The site on this probable nicotinate-nucleotide adenylyltransferase mixes greasy and polar chemistry. Loops present aromatic rings beside histidines, hydroxyl groups and basic side chains, so a binder must cover nonpolar surface without stranding polar groups. The structures and binding effects described here are all computed, not measured.

Target sequence: MKIVLFGGAFDPPHLGHQHITQILLNQQIADEVWYVPTKEHPFSKSMSPVVHRLAMLKLIINNPRIKIEKYELEKGGISYSRDTLDYLSNKYPQHSFAWIIGSDNLPDFHKWGDSQGRDYQDLLDHYRFYVYPRKNFALKPLYKNMIPLEQMKEIEVSSTVVRQNVKQSQPITKLVDPLVKEYIHTHHLYVE

Starting 64-residue minibinder: MSNVEKLLDALENVEKPSDIEALFKKYGFDPSDELIEQIQAMTKEERKAYVKMMRAYFAQFHED

Structure prediction before any mutation:
Amino acid sequence: MKIVLFGGAFDPPHLGHQHITQILLNQQIADEVWYVPTKEHPFSKSMSPVVHRLAMLKLIINNPRIKIEKYELEKGGISYSRDTLDYLSNKYPQHSFAWIIGSDNLPDFHKWGDSQGRDYQDLLDHYRFYVYPRKNFALKPLYKNMIPLEQMKEIEVSSTVVRQNVKQSQPITKLVDPLVKEYIHTHHLYVE
Amino acid sequence: MSNVEKLLDALENVEKPSDIEALFKKYGFDPSDELIEQIQAMTKEERKAYVKMMRAYFAQFHED
Repeated sequence: MKIVLFGGAFDPPHLGHQHITQILLNQQIADEVWYVPTKEHPFSKSMSPVVHRLAMLKLIINNPRIKIEKYELEKGGISYSRDTLDYLSNKYPQHSFAWIIGSDNLPDFHKWGDSQGRDYQDLLDHYRFYVYPRKNFALKPLYKNMIPLEQMKEIEVSSTVVRQNVKQSQPITKLVDPLVKEYIHTHHLYVE
Repeated sequence: MSNVEKLLDALENVEKPSDIEALFKKYGFDPSDELIEQIQAMTKEERKAYVKMMRAYFAQFHED
């Protein structure tokens, strides 16, 4: 099967994540989409505990073709996308894995590396990347084996905006799933 | 240059390990005490390698 990995903190997951996922499935770019939550920010205590981020991810999964891949959470230490791709490709030789990123990653993509010191060119020689358009970030530069999702509307929502709105007592109804909104309020997330 | 890049430059060039916690705070970070102690215990060469690893990591860090 063709699996597209969608990395992120998901703190919280938002409607942009869900929209991108639906496009990948509906356009048959992916047979399945696997959310790959990151463990923790190494320099900050600001990320919500994994238990909450996983619970919120589970709330937005409404299709058996959408899964949560916990490798980065269980591995320990920091995770590079190349290492996750290599691990999963070896574990599931029957699947092909690609990664999806926002266009905001493109200006700095040449700085990507892995735990073995391999660079972004080596990464793209082995794995396909899909690029969704994010507001204010052009679909450039594009390297070999990068496929832009040019026909979708730009994604404006971000977890940062959601967290800021909660902190400032501003509405999030148009930014996140109603179940995620309820979870955030019940557990008092992002109020500080 | 981003605050994390500024921090990493400062960590690479720090002379006194005791200044490391203040560098994190200066650039707006609040790491665990365990991480601060680990970086303080590094030699200069270990810190350079650590900073190199962290530059590659933060280039691909996905928060949104």

The starting design is the first baseline. Each mutant is made from the current baseline and compared with it, and all replacements are in the binder.

## Mutant 1

With lysine in place of Pro31 and leucine in place of Gln60, predicted binding deteriorates sharply. No reliable pose emerges. In the baseline, loop residue Pro31 touches target Phe43, while Gln60 in helix 4 lies against target Tyr80 and Trp112 and hydrogen-bonds to the backbone of Ser81 and Gly113. Leucine cannot make those bonds, although either replacement could be responsible.

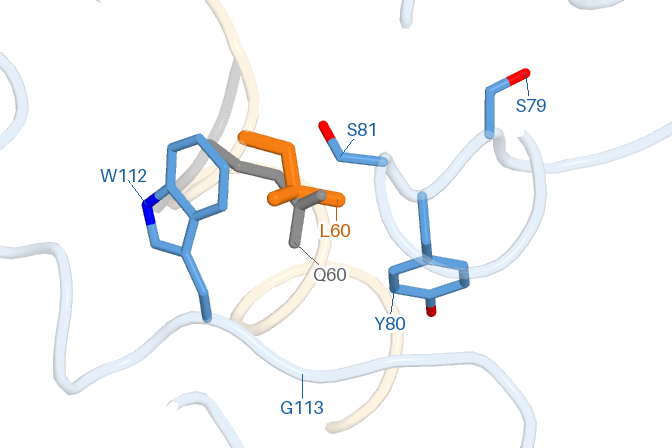
Leucine in place of Gln60 near target Tyr80, Ser81, Trp112 and Gly113, with the old side chain gray, the new one orange and target residues blue. These views use one predicted model apiece and draw its polar contacts as dashes; the text goes by what most predictions agree on, which may be fewer bonds.

## Mutant 2

Aspartate in place of Leu8, with tryptophan in place of Phe61, is expected to weaken the complex. Leu8 in helix 1 covers target Phe43, which aspartate only grazes. In the C-terminal tail, Trp61 keeps target His41 and adds Met47. Putting charge beside an aromatic ring plausibly outweighs that gain.

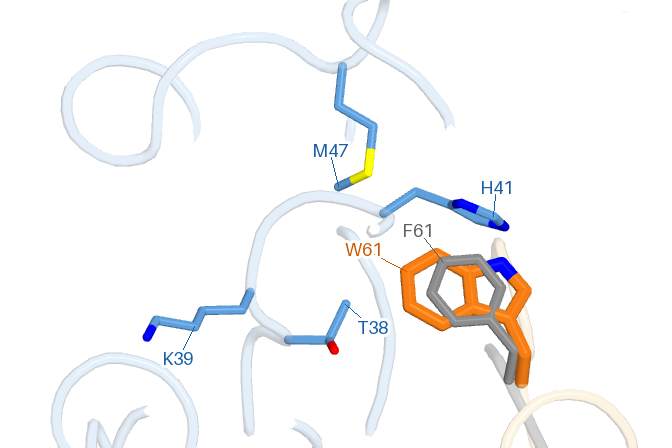
Tryptophan in place of Phe61, with target His41 and Met47.

## Mutant 3

Tyrosine in place of Ala56 and valine in place of Glu63 give a predicted affinity gain. Alanine in helix 4 scarcely reaches the target, whereas tyrosine rests against target Tyr80, Trp112 and Gly113. The added coverage probably outweighs losing the tail's salt bridge between Glu63 and target Arg163. This mutant becomes the baseline.

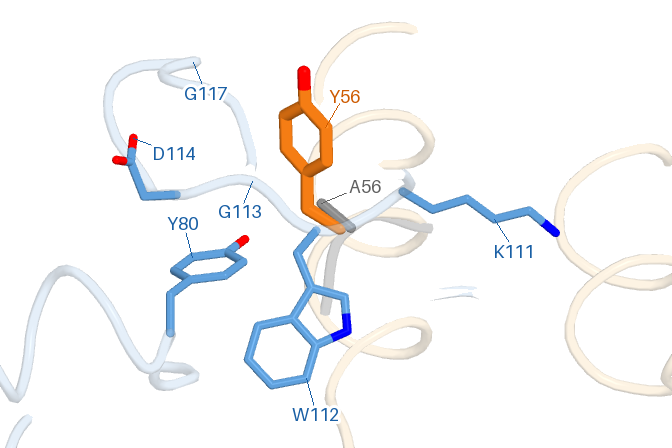
Tyrosine in place of Ala56, with target Tyr80, Trp112 and Gly113.

## Mutant 4

With arginine in place of Tyr56 and leucine in place of Val63, the modelled interface is about as stable as before. Arginine keeps target Tyr80 and Gly113 and trades Trp112 for a hydrogen bond to the Asp114 backbone, apparently an even exchange. Leu63, like valine, only skims the target. The baseline stands.

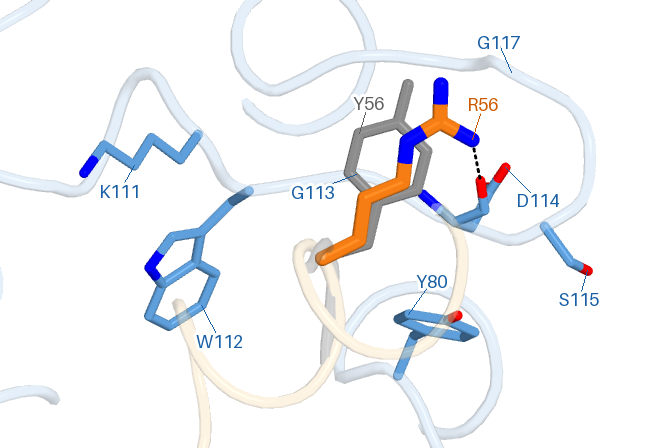
Arginine in place of Tyr56, with target Tyr80, Gly113 and Asp114.

## Mutant 5

With glutamate in place of Met53 and glutamine in place of His62, predicted binding deteriorates. Both positions keep their backbone hydrogen bonds. However, residue 53 in helix 4 stops covering target Tyr80 and Ser115, and tail residue 62 leaves target Asn105. The cost cannot be assigned to either alone.

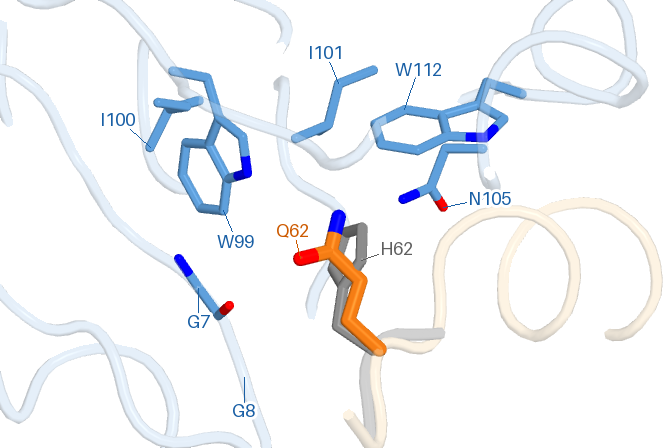
Glutamine in place of His62, with target Gly7, Asn105 and Trp112.

## Mutant 6

Isoleucine in place of Phe24, with leucine in place of Gln60, is expected to weaken the complex greatly. The model finds no dependable arrangement. Phe24 in helix 2 normally contacts target Phe43. Leu60 is shared with mutant 1, which suggests, without isolating it, a need for the glutamine's hydrogen bonds.

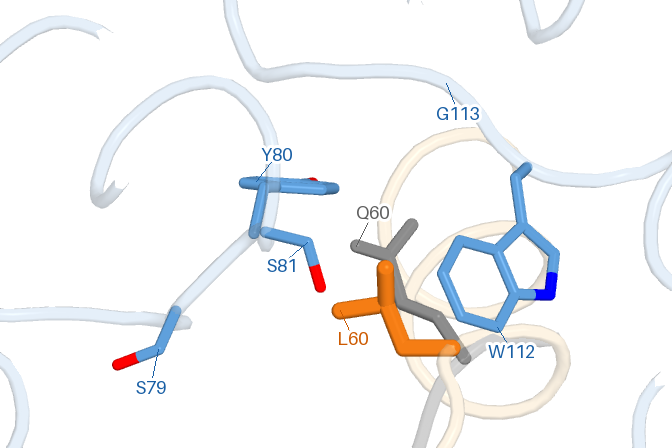
Leucine in place of Gln60, with target Tyr80, Ser81 and Gly113.

## Mutant 7

Isoleucine in place of both Val4 and Phe29 gives a predicted affinity loss. Residue 4 in helix 1 slips off target Phe43, and loop residue 29 keeps Phe43 but loses target His41. Binder Asp30 also loses its backbone bond to Phe43, suggesting a poorer fit around that ring.

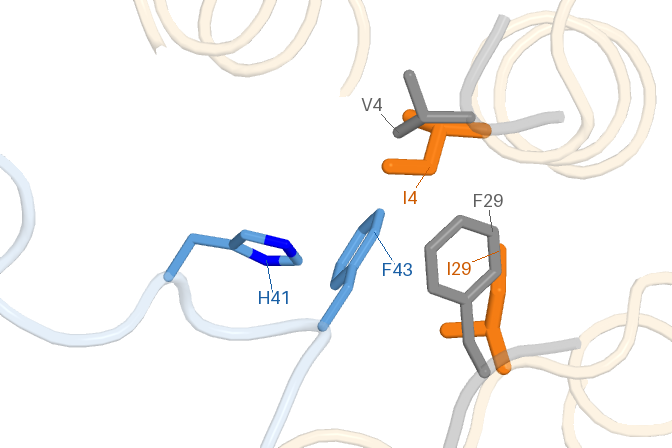
Isoleucine in place of Phe29 and Val4, with target His41 and Phe43.

## Mutant 8

With glutamate in place of Leu35 and Met53, and aspartate in place of Val63, the modelled interface is far less stable. Glu35 in helix 3 hydrogen-bonds to the backbone of target Phe43, but binder Val4 and Leu8 leave its ring. Glu53 retains only glancing contact, while Asp63 bonds to target Thr160 and Arg163. Charge inside the nonpolar cluster is a plausible cause.

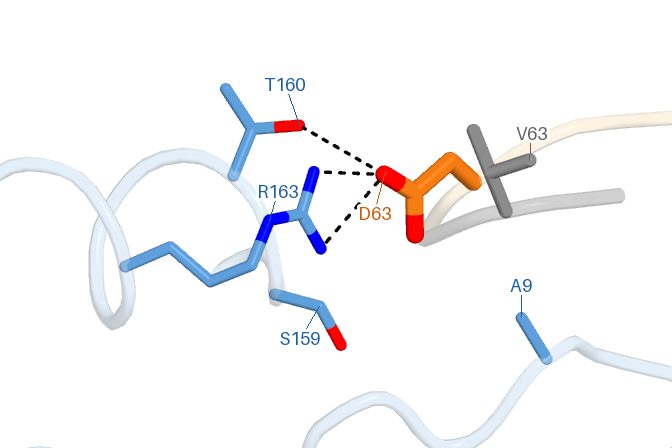
Aspartate in place of Val63, with target Thr160 and Arg163.

## Mutant 9

With glutamine in place of His62 and aspartate in place of Val63, predicted binding improves. Gln62 now hydrogen-bonds to target Asn105 and touches Gly7, and binder Asp64 gains a backbone bond to target Ala9. Asp63 itself hardly engages. Both replacements appeared in weaker mutants, so their value seems to depend on context. This mutant becomes the baseline.

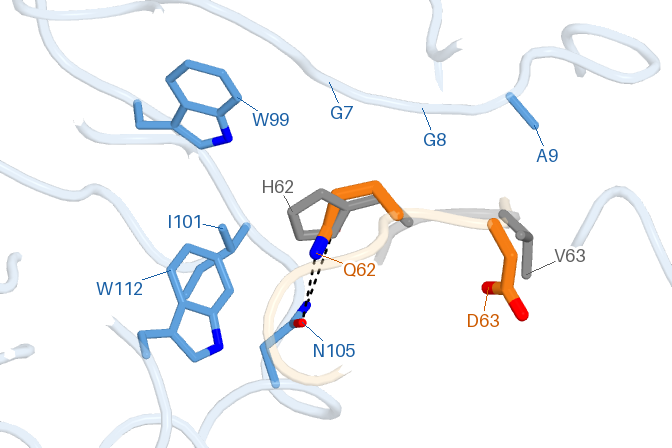
Glutamine in place of His62 and aspartate in place of Val63, with target Gly7, Ala9 and Asn105.

## Mutant 10

Tyrosine in place of Phe61, histidine in place of Gln62 and glutamine in place of Asp64 are expected to weaken the complex. Terminal Asp64 hydrogen-bonds to target His14, His17 and Ser159 and forms a salt bridge with Arg134; Gln64 keeps none of this. His62 loses its hold and Tyr61 leaves target Thr38, so the tail appears displaced.

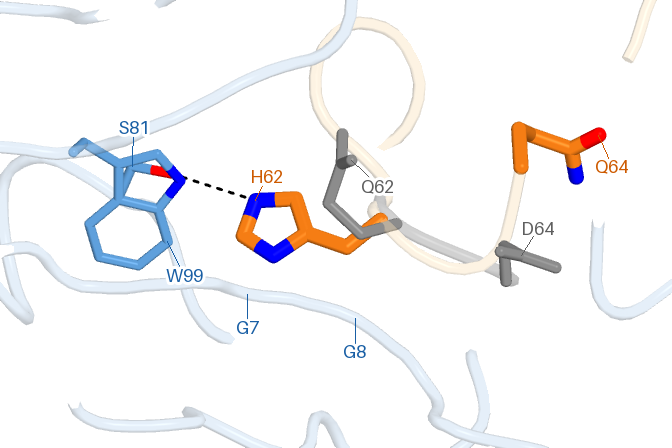
Glutamine in place of Asp64 and histidine in place of Gln62 near target Gly7, Gly8, Ser81 and Trp99, with the old binder laid onto the new pose.

## Mutant 11

Glutamine in place of Leu8 and tyrosine in place of Pro31 give a large predicted affinity loss. Both positions lose target Phe43, as does binder Val4, and the salt bridge from binder Glu5 to target Lys111 disappears. A polar group and a bulky ring probably disrupt the pocket around Phe43.

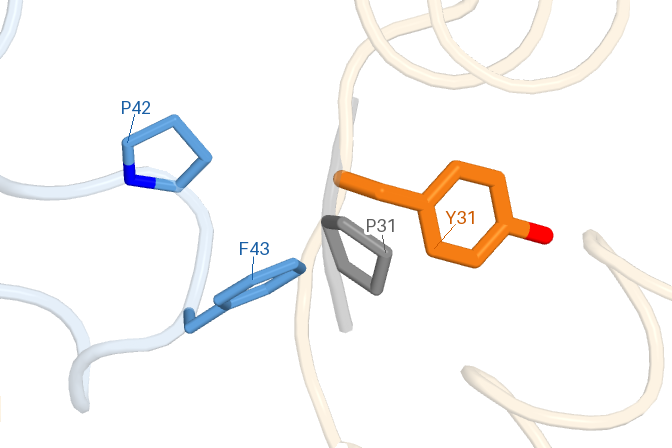
Tyrosine in place of Pro31, with target Pro42 and Phe43.

## Mutant 12

With isoleucine in place of Met54 and glutamine in place of Tyr57, the modelled interface is much less stable. Both helix 4 positions exchange target Pro42 for His41, and binder Val4 and Glu5 lose their contacts. The flexible methionine and flat tyrosine ring may fit this loop better.

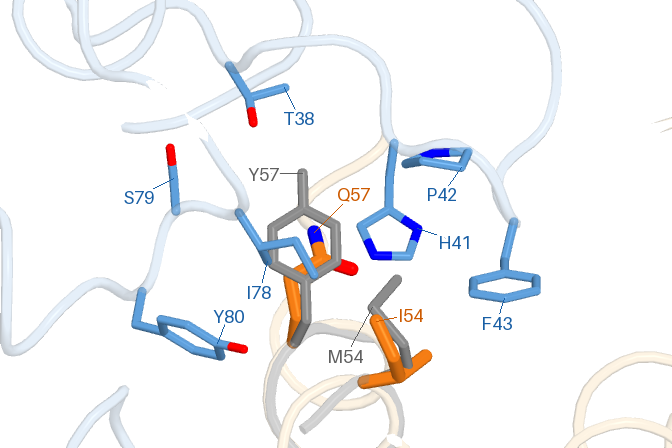
Glutamine in place of Tyr57 and isoleucine in place of Met54, with target His41, Pro42, Phe43 and Ile78.

## Mutant 13

With tryptophan in place of Tyr56 and glutamate in place of Asp63, predicted binding deteriorates. Trp56 trades target Trp112 for Ser115. Glu63 reaches target Arg163 and bonds to Ala9, but binder Asp64 loses its backbone bonds to target Ala9 and Phe10. The salt bridge may come at the expense of the tail's placement.

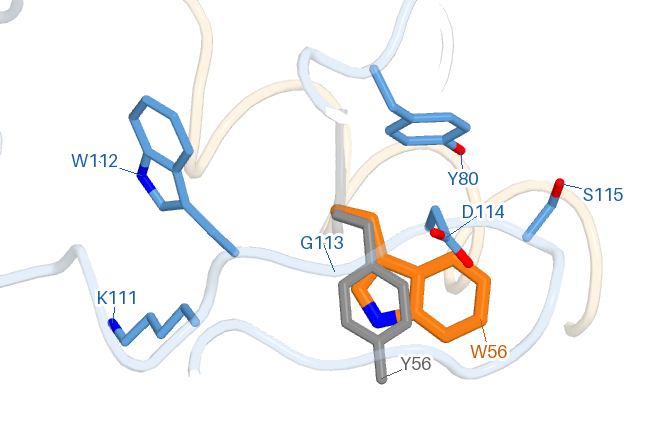
Tryptophan in place of Tyr56, with target Tyr80, Trp112 and Ser115.

## Mutant 14

Leucine in place of Asp33, glutamate in place of Met53 and glutamine in place of Asp64 are expected to weaken the complex greatly. Residue 33 in helix 3 makes no lasting target contact either way, and Glu53 leaves target Ile78. Gln64 holds target His14 and His17 only through its backbone and loses the Arg134 salt bridge, a likely contributor.

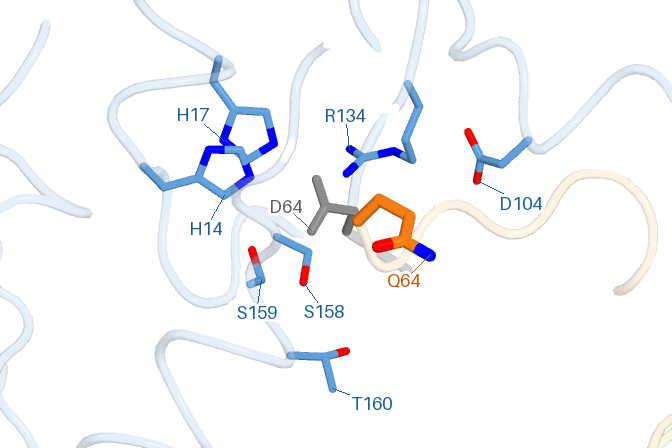
Glutamine in place of Asp64, with target His14, His17 and Arg134.

## Mutant 15

Tyrosine in place of Leu35 and alanine in place of Asp64 give a predicted affinity loss. Tyr35 still contacts target Phe43, but Ala64 keeps only backbone bonds to target His14 and Ser159. This again points to the aspartate side chain, though it is never replaced alone.

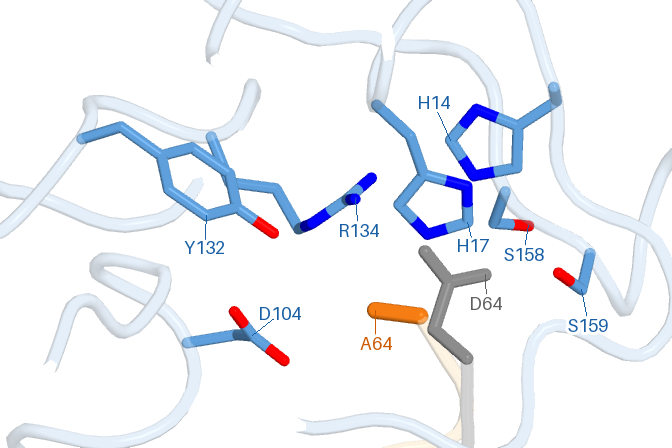
Alanine in place of Asp64, with target His14, His17, Arg134 and Ser159.

## Mutant 16

With leucine in place of Val4 and Phe58, and glutamate in place of Met53, the modelled interface is more stable. Leu4 keeps target Phe43, and Leu58 in helix 4 keeps His41, Pro42 and Phe43, while Glu53 largely disengages. Binder Asp30 gains a backbone bond to target Lys45, and binder Leu35 reaches Pro42. Subtle repacking may explain the gain, but the contacts do not settle it. This mutant becomes the baseline.

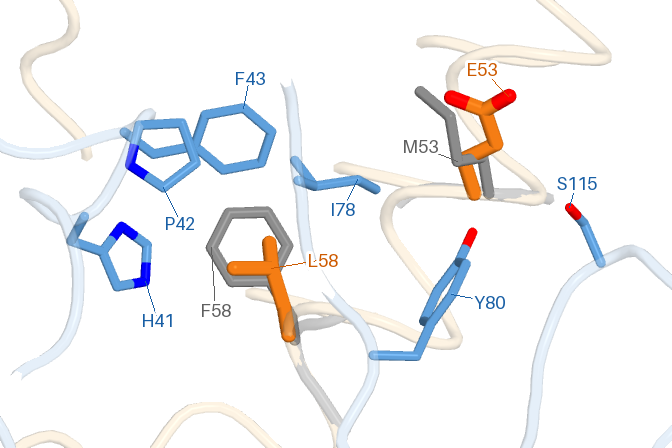
Leucine in place of Phe58 and glutamate in place of Met53, with target His41, Pro42, Phe43 and Tyr80.

## The resulting design

Mutant 16 is the best design overall, with a confidently modelled interface and predicted binding far better than at the start. It carries Leu4, Glu53, Tyr56, Leu58, Gln62 and Asp63.

Final sequence: MSNLEKLLDALENVEKPSDIEALFKKYGFDPSDELIEQIQAMTKEERKAYVKEMRYYLAQFQDD

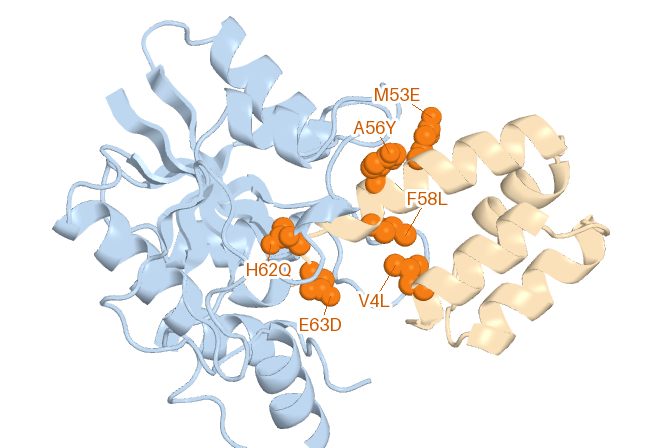
The whole final complex, with the target pale blue, the binder pale orange and side chains that differ from the start as orange spheres.

## What the predictions favor

Replacements were always combined, so preferences at single positions are inferences. The predictions favor a nonpolar pocket around target Phe43, built from binder Leu4, Leu7, Leu8, Phe24, Phe29, Pro31, Leu35, Met54 and Leu58, with Tyr57 covering target Pro42. Near target Tyr80, they favor tyrosine or arginine at binder position 56 and a hydrogen-bonding glutamine at 60. In the tail, they favor Gln62 facing target Asn105 and an acidic Asp64 among target His14, His17 and Arg134.

The changes to avoid are polar or charged side chains at binder positions 8 and 35, replacement of Pro31, leucine at 60 and loss of the aspartate at 64. Positions 53 and 63 look more permissive, and a salt bridge to target Arg163 appears dispensable.